# Mutations in a nanobody designed against a putative quinol monooxygenase

The starting design was a 114-residue nanobody (VHH) modelled against a helical surface and the adjoining loop and strand of a putative quinol monooxygenase from Pseudomonadota. All structures and binding effects described here were computed, not measured.

Target sequence: MSETALTALGVVRAKPGQERELGRRMAALLDPTRAEPGCIAYDLFQSTEDPAVWVLLERWRSAADLDAHVVTDHFAGFLARSDEVLDRPPDNFRLRRWPPDDLRVVS

Starting nanobody sequence: QVQLQESGGGLVQAGGSLRLSCAASGSVSRSDRMGWYRQAPGKQREFVAISFGLFTWEAGSVKGRFTISRDNAKNTVYLQMNSLEPEDTAVYYCNVKKGSDEYWGQGTQVTVSA

Folding the sequences together gives this model.
Amino acid sequence: MSETALTALGVVRAKPGQERELGRRMAALLDPTRAEPGCIAYDLFQSTEDPAVWVLLERWRSAADLDAHVVTDHFAGFLARSDEVLDRPPDNFRLRRWPPDDLRVVS
Amino acid sequence: QVQLQESGGGLVQAGGSLRLSCAASGSVSRSDRMGWYRQAPGKQREFVAISFGLFTWEAGSVKGRFTISRDNAKNTVYLQMNSLEPEDTAVYYCNVKKGSDEYWGQGTQVTVSA
């Protein structure tokens, strides 16, 4: 059984006037998400330049574990009323560490 | 009560495209989760994609090739499948989740030949 850890980045924008409420709702996801067996790290940030912009930096045991996350009840609970606070669809990125180990320069 | 009807399946050669549709009858709102799962012979049913409010997500195995979209006026969810591979051969099922209630379509067969 082979598991490849995955880094994910979510960028979310609040509607005008909903910046703090979006943050509150996203913060409520932290504990349930960190309790998922596949979650290595799940950290929430707010932009210091634009308070509407919120960022999740995530590490998952595998891509399958990230897929399982998005269908959990706690994530569904957040999504069910997210149109009240989201200005636009979230941007989501699956990331790999760069450079790969075989390209790393040793000096 | 929600009833789901999938369409758009069929036989396609590798590298080809198909667009699946799932029309929902009954009370389905934008805030209900609609999505696609698939089951290949001898395998467990696996997640493919969801649309849930403003959020969409395609499974890592299909990201970049498959795109979910939704027409709330028609109460219909779509799965655009591009660059199809033989490994995508499966029965594709539409799924709706309303709170704790879950509804499934009968499925549509997608077959990708080499």

Residues are numbered sequentially along each chain, not by an antibody scheme. CDR2 supplied most of the starting interface. Its Ile50, Phe52 and Phe55 covered the target's helical residues Val70, Val71, Phe75, Ala76, Leu79 and Ala80, while its Leu54 reached target Leu86 and Arg88 in the loop. Binder Trp57 lay against target Leu66, Val70, Asn92 and Arg94 and hydrogen-bonded to Asp67.

Framework Phe47 rested on target Asp67, Val70 and Val71. Backbone hydrogen bonds linked binder Glu58 to target Arg94 and binder Gly60 to target Asp67, and framework Lys63 sat near the like-charged Arg94. Each mutant was built on and compared with the reference, the best design up to that point.

## L54F+K97R

L54F+K97R was predicted to impair binding. In CDR2, Phe54 kept the leucine's contacts and added target Asp83 and Pro89. In CDR3, Arg97 formed a salt bridge with target Asp73, which the lysine had only grazed. However, binder Ile50 lost target Val71 and binder Phe52 lost target Ala80, so the gains may have cost some fit along the helices.

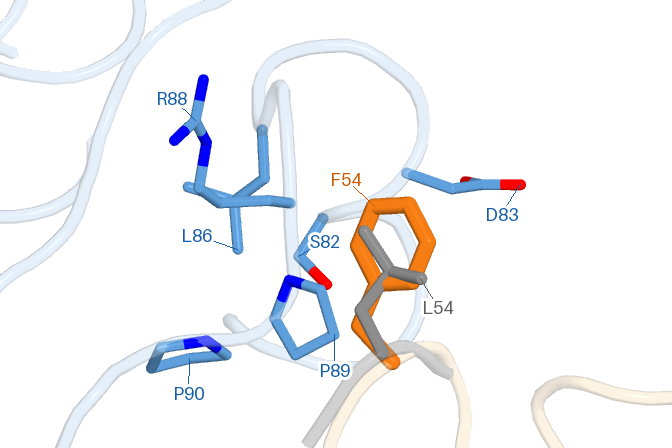
L54F near target Asp83, Leu86, Arg88 and Pro89, with the old side chain in gray, the new one in orange and target residues in blue. The close-ups each come from a single predicted structure, whose polar contacts are dashed; only those that persist from model to model count as bonds in the text.

## S31N

A large improvement in binding was predicted for S31N. The CDR1 serine had only brushed target Ala80, whereas asparagine hydrogen-bonded to target Asp83. Its longer side chain ends in an amide, a good donor to a carboxylate, which plausibly explained the gain. This mutant became the reference.

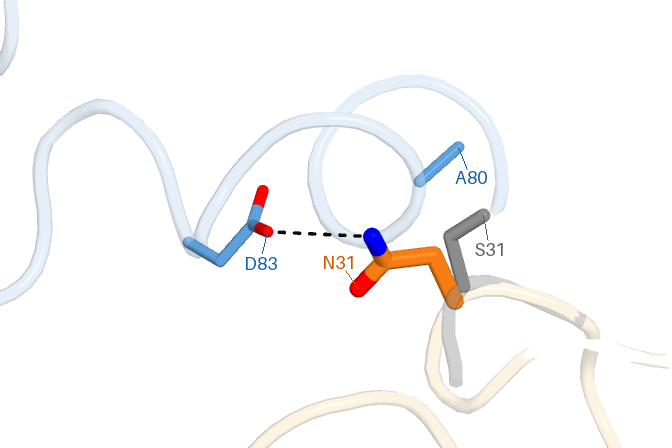
S31N beside target Ala80 and Asp83.

## L54D+W57L

L54D+W57L was predicted to impair binding severely. In the reference, binder Leu54 lay on target Arg88 and Pro89, and binder Trp57 joined broad packing to a hydrogen bond with target Asp67. The mutant could not be placed reliably, so its contacts were unknown. Adding a charge at a packing site and removing the indole were both plausible causes.

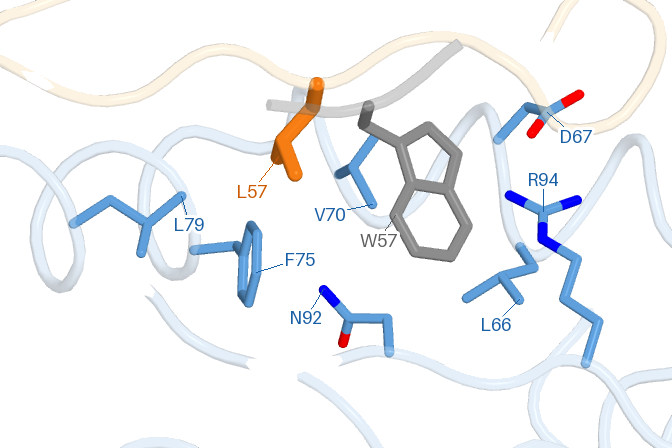
W57L with target Leu66, Asp67, Val70, Asn92 and Arg94.

## N31Q+K97Y

Binding was predicted to be strongly impaired by N31Q+K97Y. Binder Gln31 preserved the hydrogen bond to target Asp83 and also packed against it. Binder Lys97 formed a salt bridge with target Asp73 in this reference, but the neutral tyrosine found no lasting partner. The lost charge pair offered an explanation, although neither mutation was tested alone.

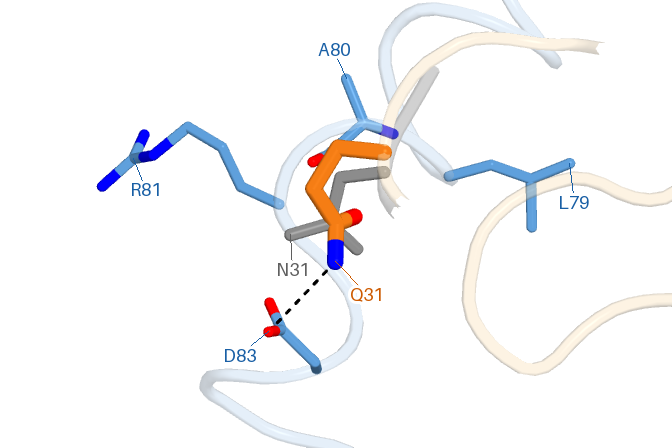
N31Q near target Leu79, Ala80, Arg81 and Asp83.

## R33Q

R33Q was predicted to impair binding markedly. Arg33 of CDR1 had hydrogen-bonded to the backbone of target Val71, while the shorter glutamine merely skimmed Ala76. Binder Asn31 also lost its bond to target Asp83, and binder Leu54 left target Arg88. A new salt bridge from binder Arg30 to Asp83 did not compensate, suggesting that Arg33 helped position the surrounding interface.

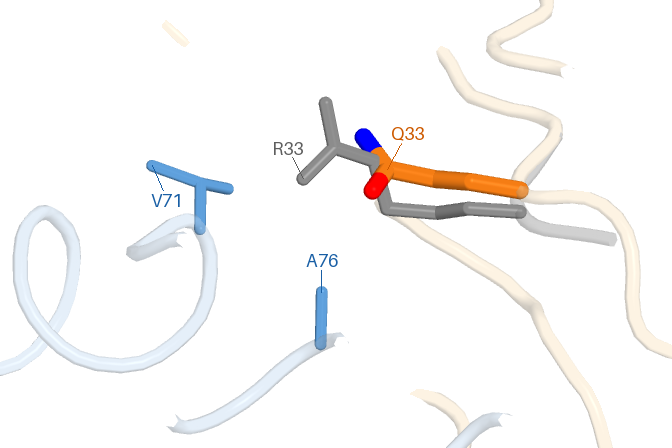
R33Q beside target Val71 and Ala76.

## N31S+E58D

For N31S+E58D, the prediction was a large impairment of binding. Restoring binder Ser31 exchanged the hydrogen bond to target Asp83 for a faint contact with Ala80. In CDR2, Asp58 retained the backbone bond to target Arg94, though Leu54 slipped off target Pro89. Reversing the favorable S31N could account for the result, leaving the effect of E58D unresolved.

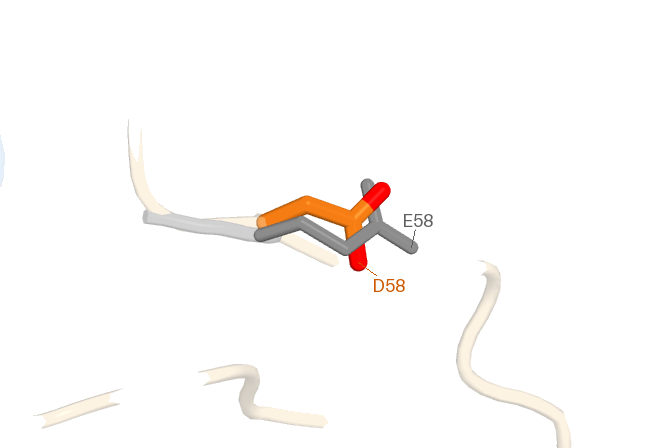
E58D, with no target residue close enough to be drawn.

## F52I

F52I was predicted to leave binding essentially unchanged. The smaller CDR2 side chain kept target Leu79 and Ala80 but no longer reached Ala76. Binder Phe47 lost target Val70, while binder Arg30 paired with target Asp83 and binder Asn31 settled against target Ala80. An aromatic ring thus appeared dispensable at position 52. The reference was retained.

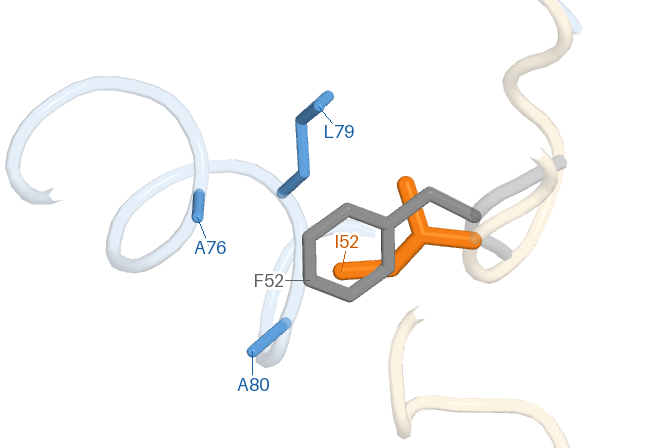
F52I against target Ala76, Leu79 and Ala80.

## F55I

A severe impairment of binding was predicted for F55I. Binder Phe55 had occupied the hydrophobic patch formed by target Val70, Phe75 and Leu79, and no dependable complex was obtained with isoleucine. A shorter, branched side chain probably could not fill the space taken by the flat ring.

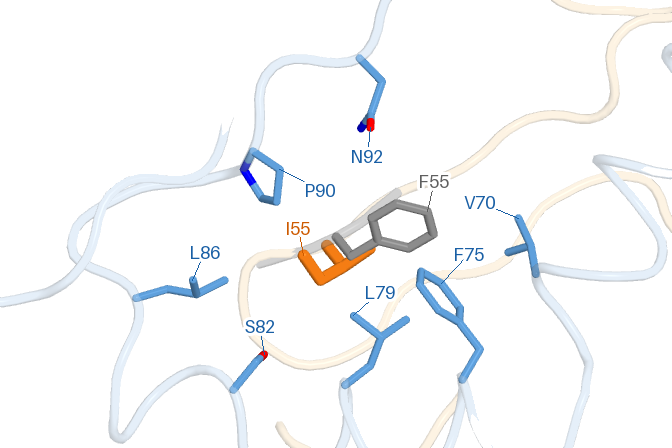
F55I near target Val70, Phe75 and Leu79.

## N31S+K97T

N31S+K97T was predicted to impair binding greatly. Binder Ser31 rested on target Ala80 without bonding to Asp83, and binder Thr97 made no persistent contact in place of the salt bridge to target Asp73. Binder Arg33 gained target Ala76, while binder Phe52 lost target Ala80. Interactions with both aspartates vanished together, so their contributions could not be separated.

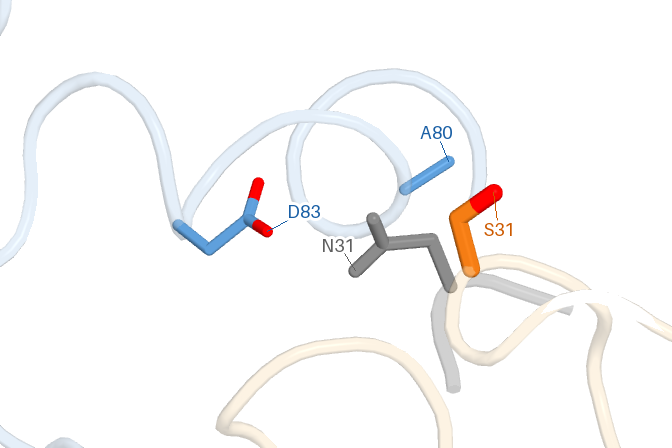
N31S beside target Ala80 and Asp83.

## W57M

W57M was predicted to impair binding substantially. Binder Met57 still touched target Val70 and Asn92 but gave up Leu66, Arg94 and the hydrogen bond to Asp67. Binder Leu54 also lost target Pro89. Like the leucine tried earlier, methionine lacks the indole's broad face and NH donor, both of which this site appeared to use.

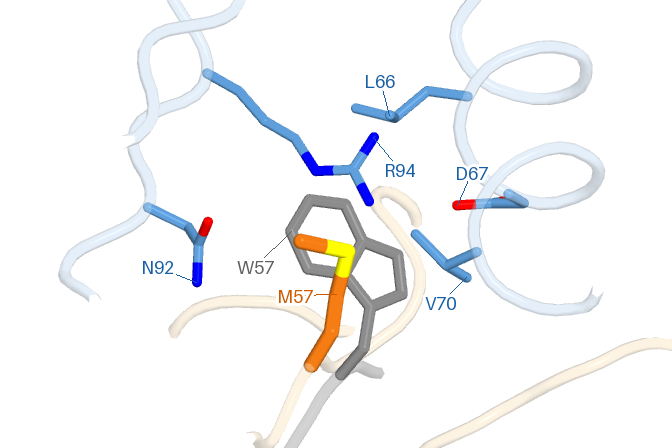
W57M among target Leu66, Asp67, Val70, Asn92 and Arg94.

## I50V+L54G

Predicted binding was greatly impaired by I50V+L54G. Binder Ile50 had covered target Val70 and Val71, but valine scarcely reached Val70. Binder Gly54 kept only a trace of contact with target Pro89 and none with Arg88. Binder Asn31, Phe47 and Phe52 also lost target Asp83, Val70 and Ala80, respectively. Trimming both side chains seemed to loosen the whole interface.

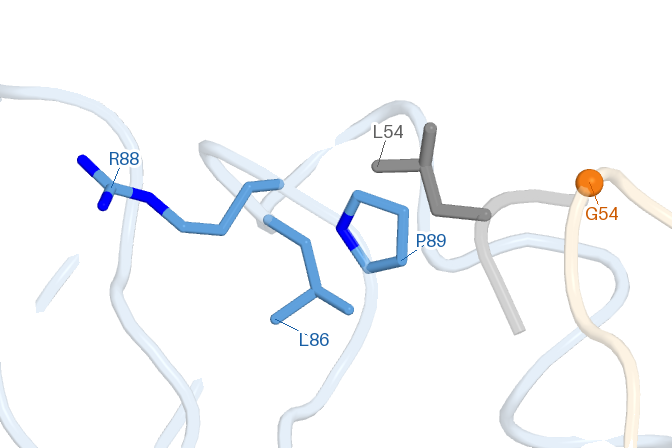
L54G near target Leu86, Arg88 and Pro89.

## F55H+A59G

F55H+A59G was predicted to impair binding sharply, and the mutant's placement was too uncertain to assign contacts. Histidine put a smaller, polar ring where binder Phe55 had met target Val70, Phe75 and Leu79. Glycine removed the CDR2 methyl group that had grazed target Asp67 and Arg94. The outcome resembled that of F55I, but added backbone flexibility could also have contributed.

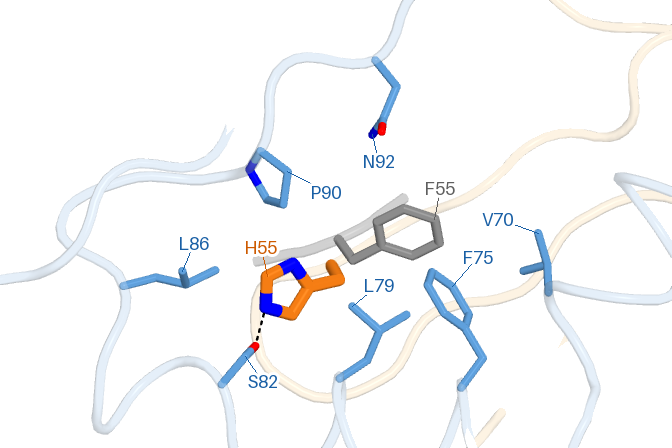
F55H near target Val70, Phe75 and Leu79.

## A59I

A59I was predicted to improve binding. Binder Ile59 packed against target Asp67, which alanine had hardly reached, and binder Lys63 no longer lay close to target Arg94. A snugger fit and less repulsion between positive charges may both have helped. This mutant, carrying S31N+A59I, became the reference.

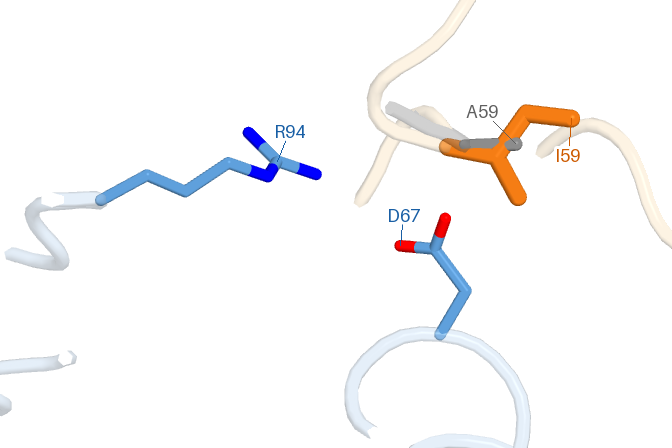
A59I beside target Asp67 and Arg94.

## F52I+G53A

Improved binding was predicted for F52I+G53A. Binder Ile52 again kept target Leu79 and Ala80 while releasing Ala76. Binder Gly53 had made no regular contact, whereas alanine lightly touched target Leu79, Ser82 and Asp83. Its methyl group may have filled a small gap or stiffened CDR2. F52I had been neutral on an earlier reference, pointing to Ala53 or the combination, but G53A was not tested alone. Both mutations entered the reference.

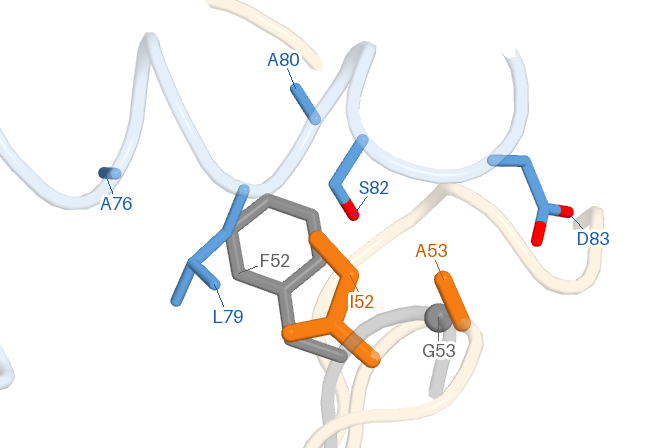
F52I+G53A with target Ala76, Leu79, Ala80, Ser82 and Asp83.

## N31S+I59A

N31S+I59A was predicted to impair binding heavily. Binder Ala59 reverted to glancing contacts with target Asp67 and Arg94, and binder Phe47 lost target Val70, although binder Arg33 bonded to the target's Val71 backbone. Binder Ser31 packed on target Ala80. Asn31 had only skimmed target Ala80 and Asp83 in this reference, so the contacts showed no obvious cost at that position.

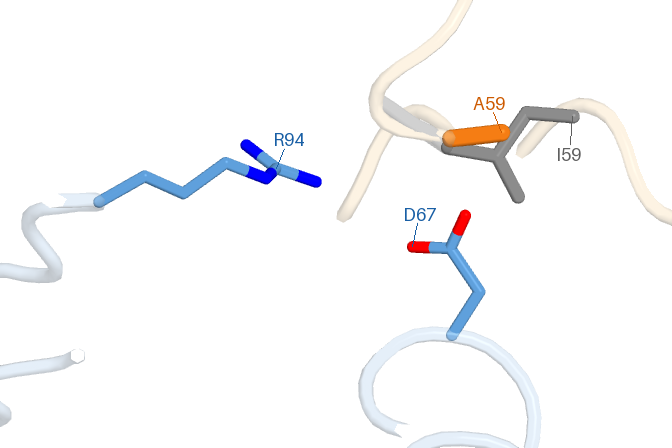
I59A near target Asp67 and Arg94.

## I59F

A large impairment of binding was predicted for I59F. The binder's new ring kept target Asp67 and reached Val71, and binder Asn31 gained target Ala80. However, binder Phe47 lost target Asp67 and Val70, binder Ile50 lost Val70, and binder Lys63 returned to target Arg94. Phenylalanine appeared too bulky, making its contact at its neighbors' expense.

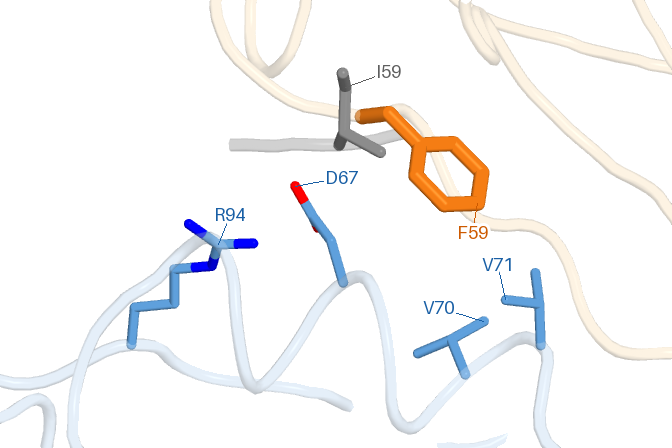
I59F with target Asp67, Val70, Val71 and Arg94.

## I59A

I59A was predicted to impair binding. Packing on target Asp67 dwindled, binder Phe47 lost target Val70, and binder Lys63 again approached target Arg94, despite a new bond from binder Arg33 to the target's Val71 backbone. The penalty was smaller than for N31S+I59A, suggesting that binder Asn31 still mattered even without a steady hydrogen bond.

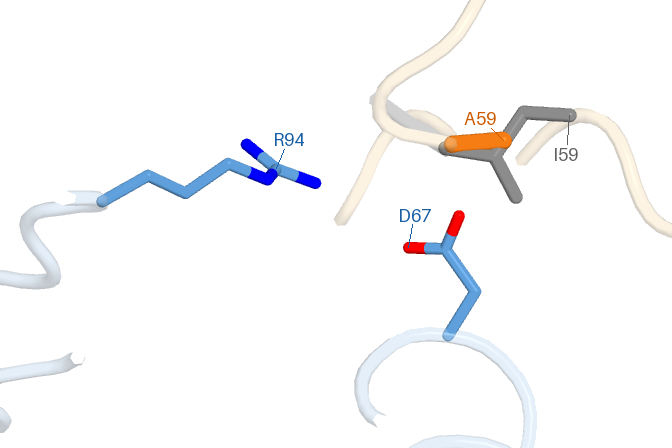
I59A beside target Asp67 and Arg94.

## F55L

Binding was predicted to be impaired by F55L. Binder Leu55 held on to target Leu79 but lost Val70 and Phe75. Leucine branches farther from the backbone than isoleucine and may mimic phenylalanine better, consistent with its milder penalty, though the two were tested on different references. Neither matched the ring.

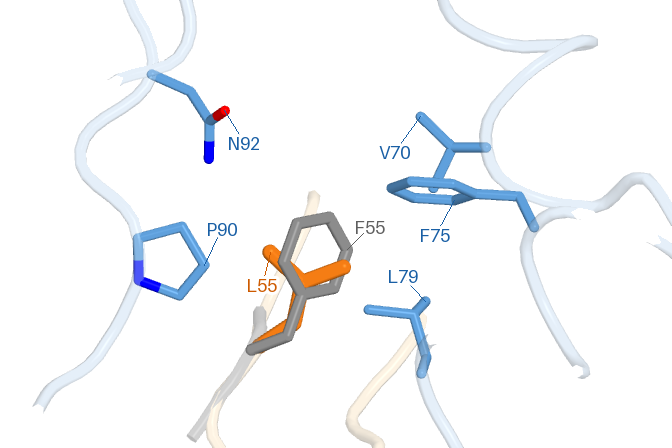
F55L near target Val70, Phe75 and Leu79.

## I59Q

I59Q was predicted to impair binding. Binder Gln59 still packed on target Asp67, but binder Phe47 lost target Val70, as it had with alanine and phenylalanine. Touching Asp67 was therefore insufficient, and isoleucine's compact, nonpolar shape may have better supported the neighboring packing.

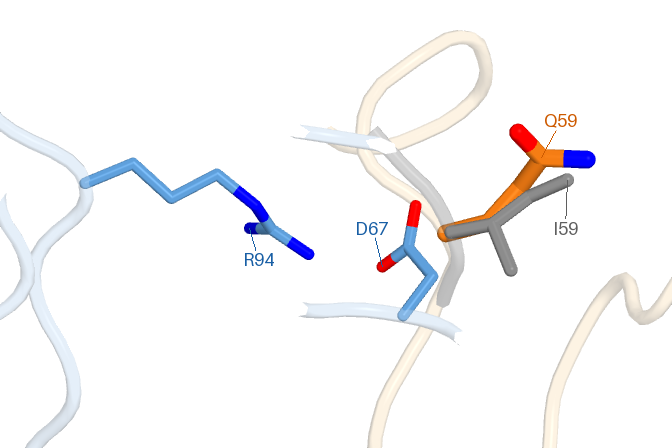
I59Q beside target Asp67 and Arg94.

## Final design and target preferences

The best design carried S31N+F52I+G53A+A59I. It was predicted to bind much better than the starting nanobody, with a confidently modelled interface.

Final nanobody sequence: QVQLQESGGGLVQAGGSLRLSCAASGSVSRNDRMGWYRQAPGKQREFVAISIALFTWEIGSVKGRFTISRDNAKNTVYLQMNSLEPEDTAVYYCNVKKGSDEYWGQGTQVTVSA

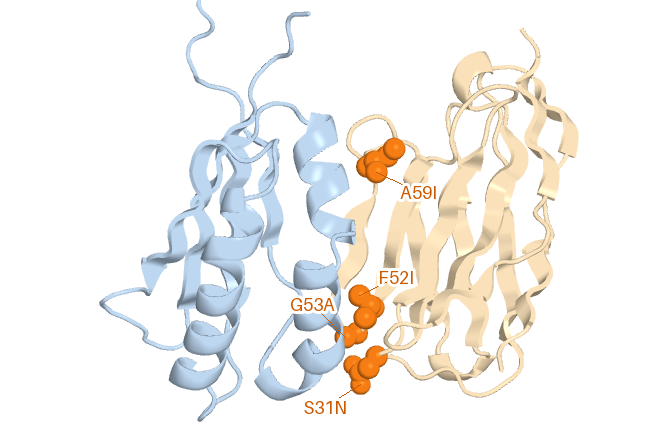
The final complex, with the target in pale blue, the binder in pale orange and side chains that differ from the start as orange spheres.

The predictions favored a hydrophobic core built on binder Phe55, against target Val70, Phe75 and Leu79, and binder Trp57, which combined wide packing with a hydrogen bond to target Asp67. Binder Phe47, Ile50 and Leu54 surrounded this core. Position 52 accepted phenylalanine or isoleucine, with Ile52 and Ala53 the preferred pair. Position 59 favored isoleucine, beside the backbone bonds made by binder Glu58 and Gly60.

At the polar rim, the predictions favored Asn31 and the retention of Arg33 and Lys97 in the binder, although Lys97 was never changed alone. These contacts were mobile: in the final model, binder Arg30 paired with target Asp83 and Lys97 rested on target Ala76.

The predictions argued against shrinking the aromatic side chains at binder positions 55 and 57, trimming 50 and 54 together, or placing a tiny, bulky or polar residue at 59. New contacts were a poor trade when they came with lost packing on the target's helices.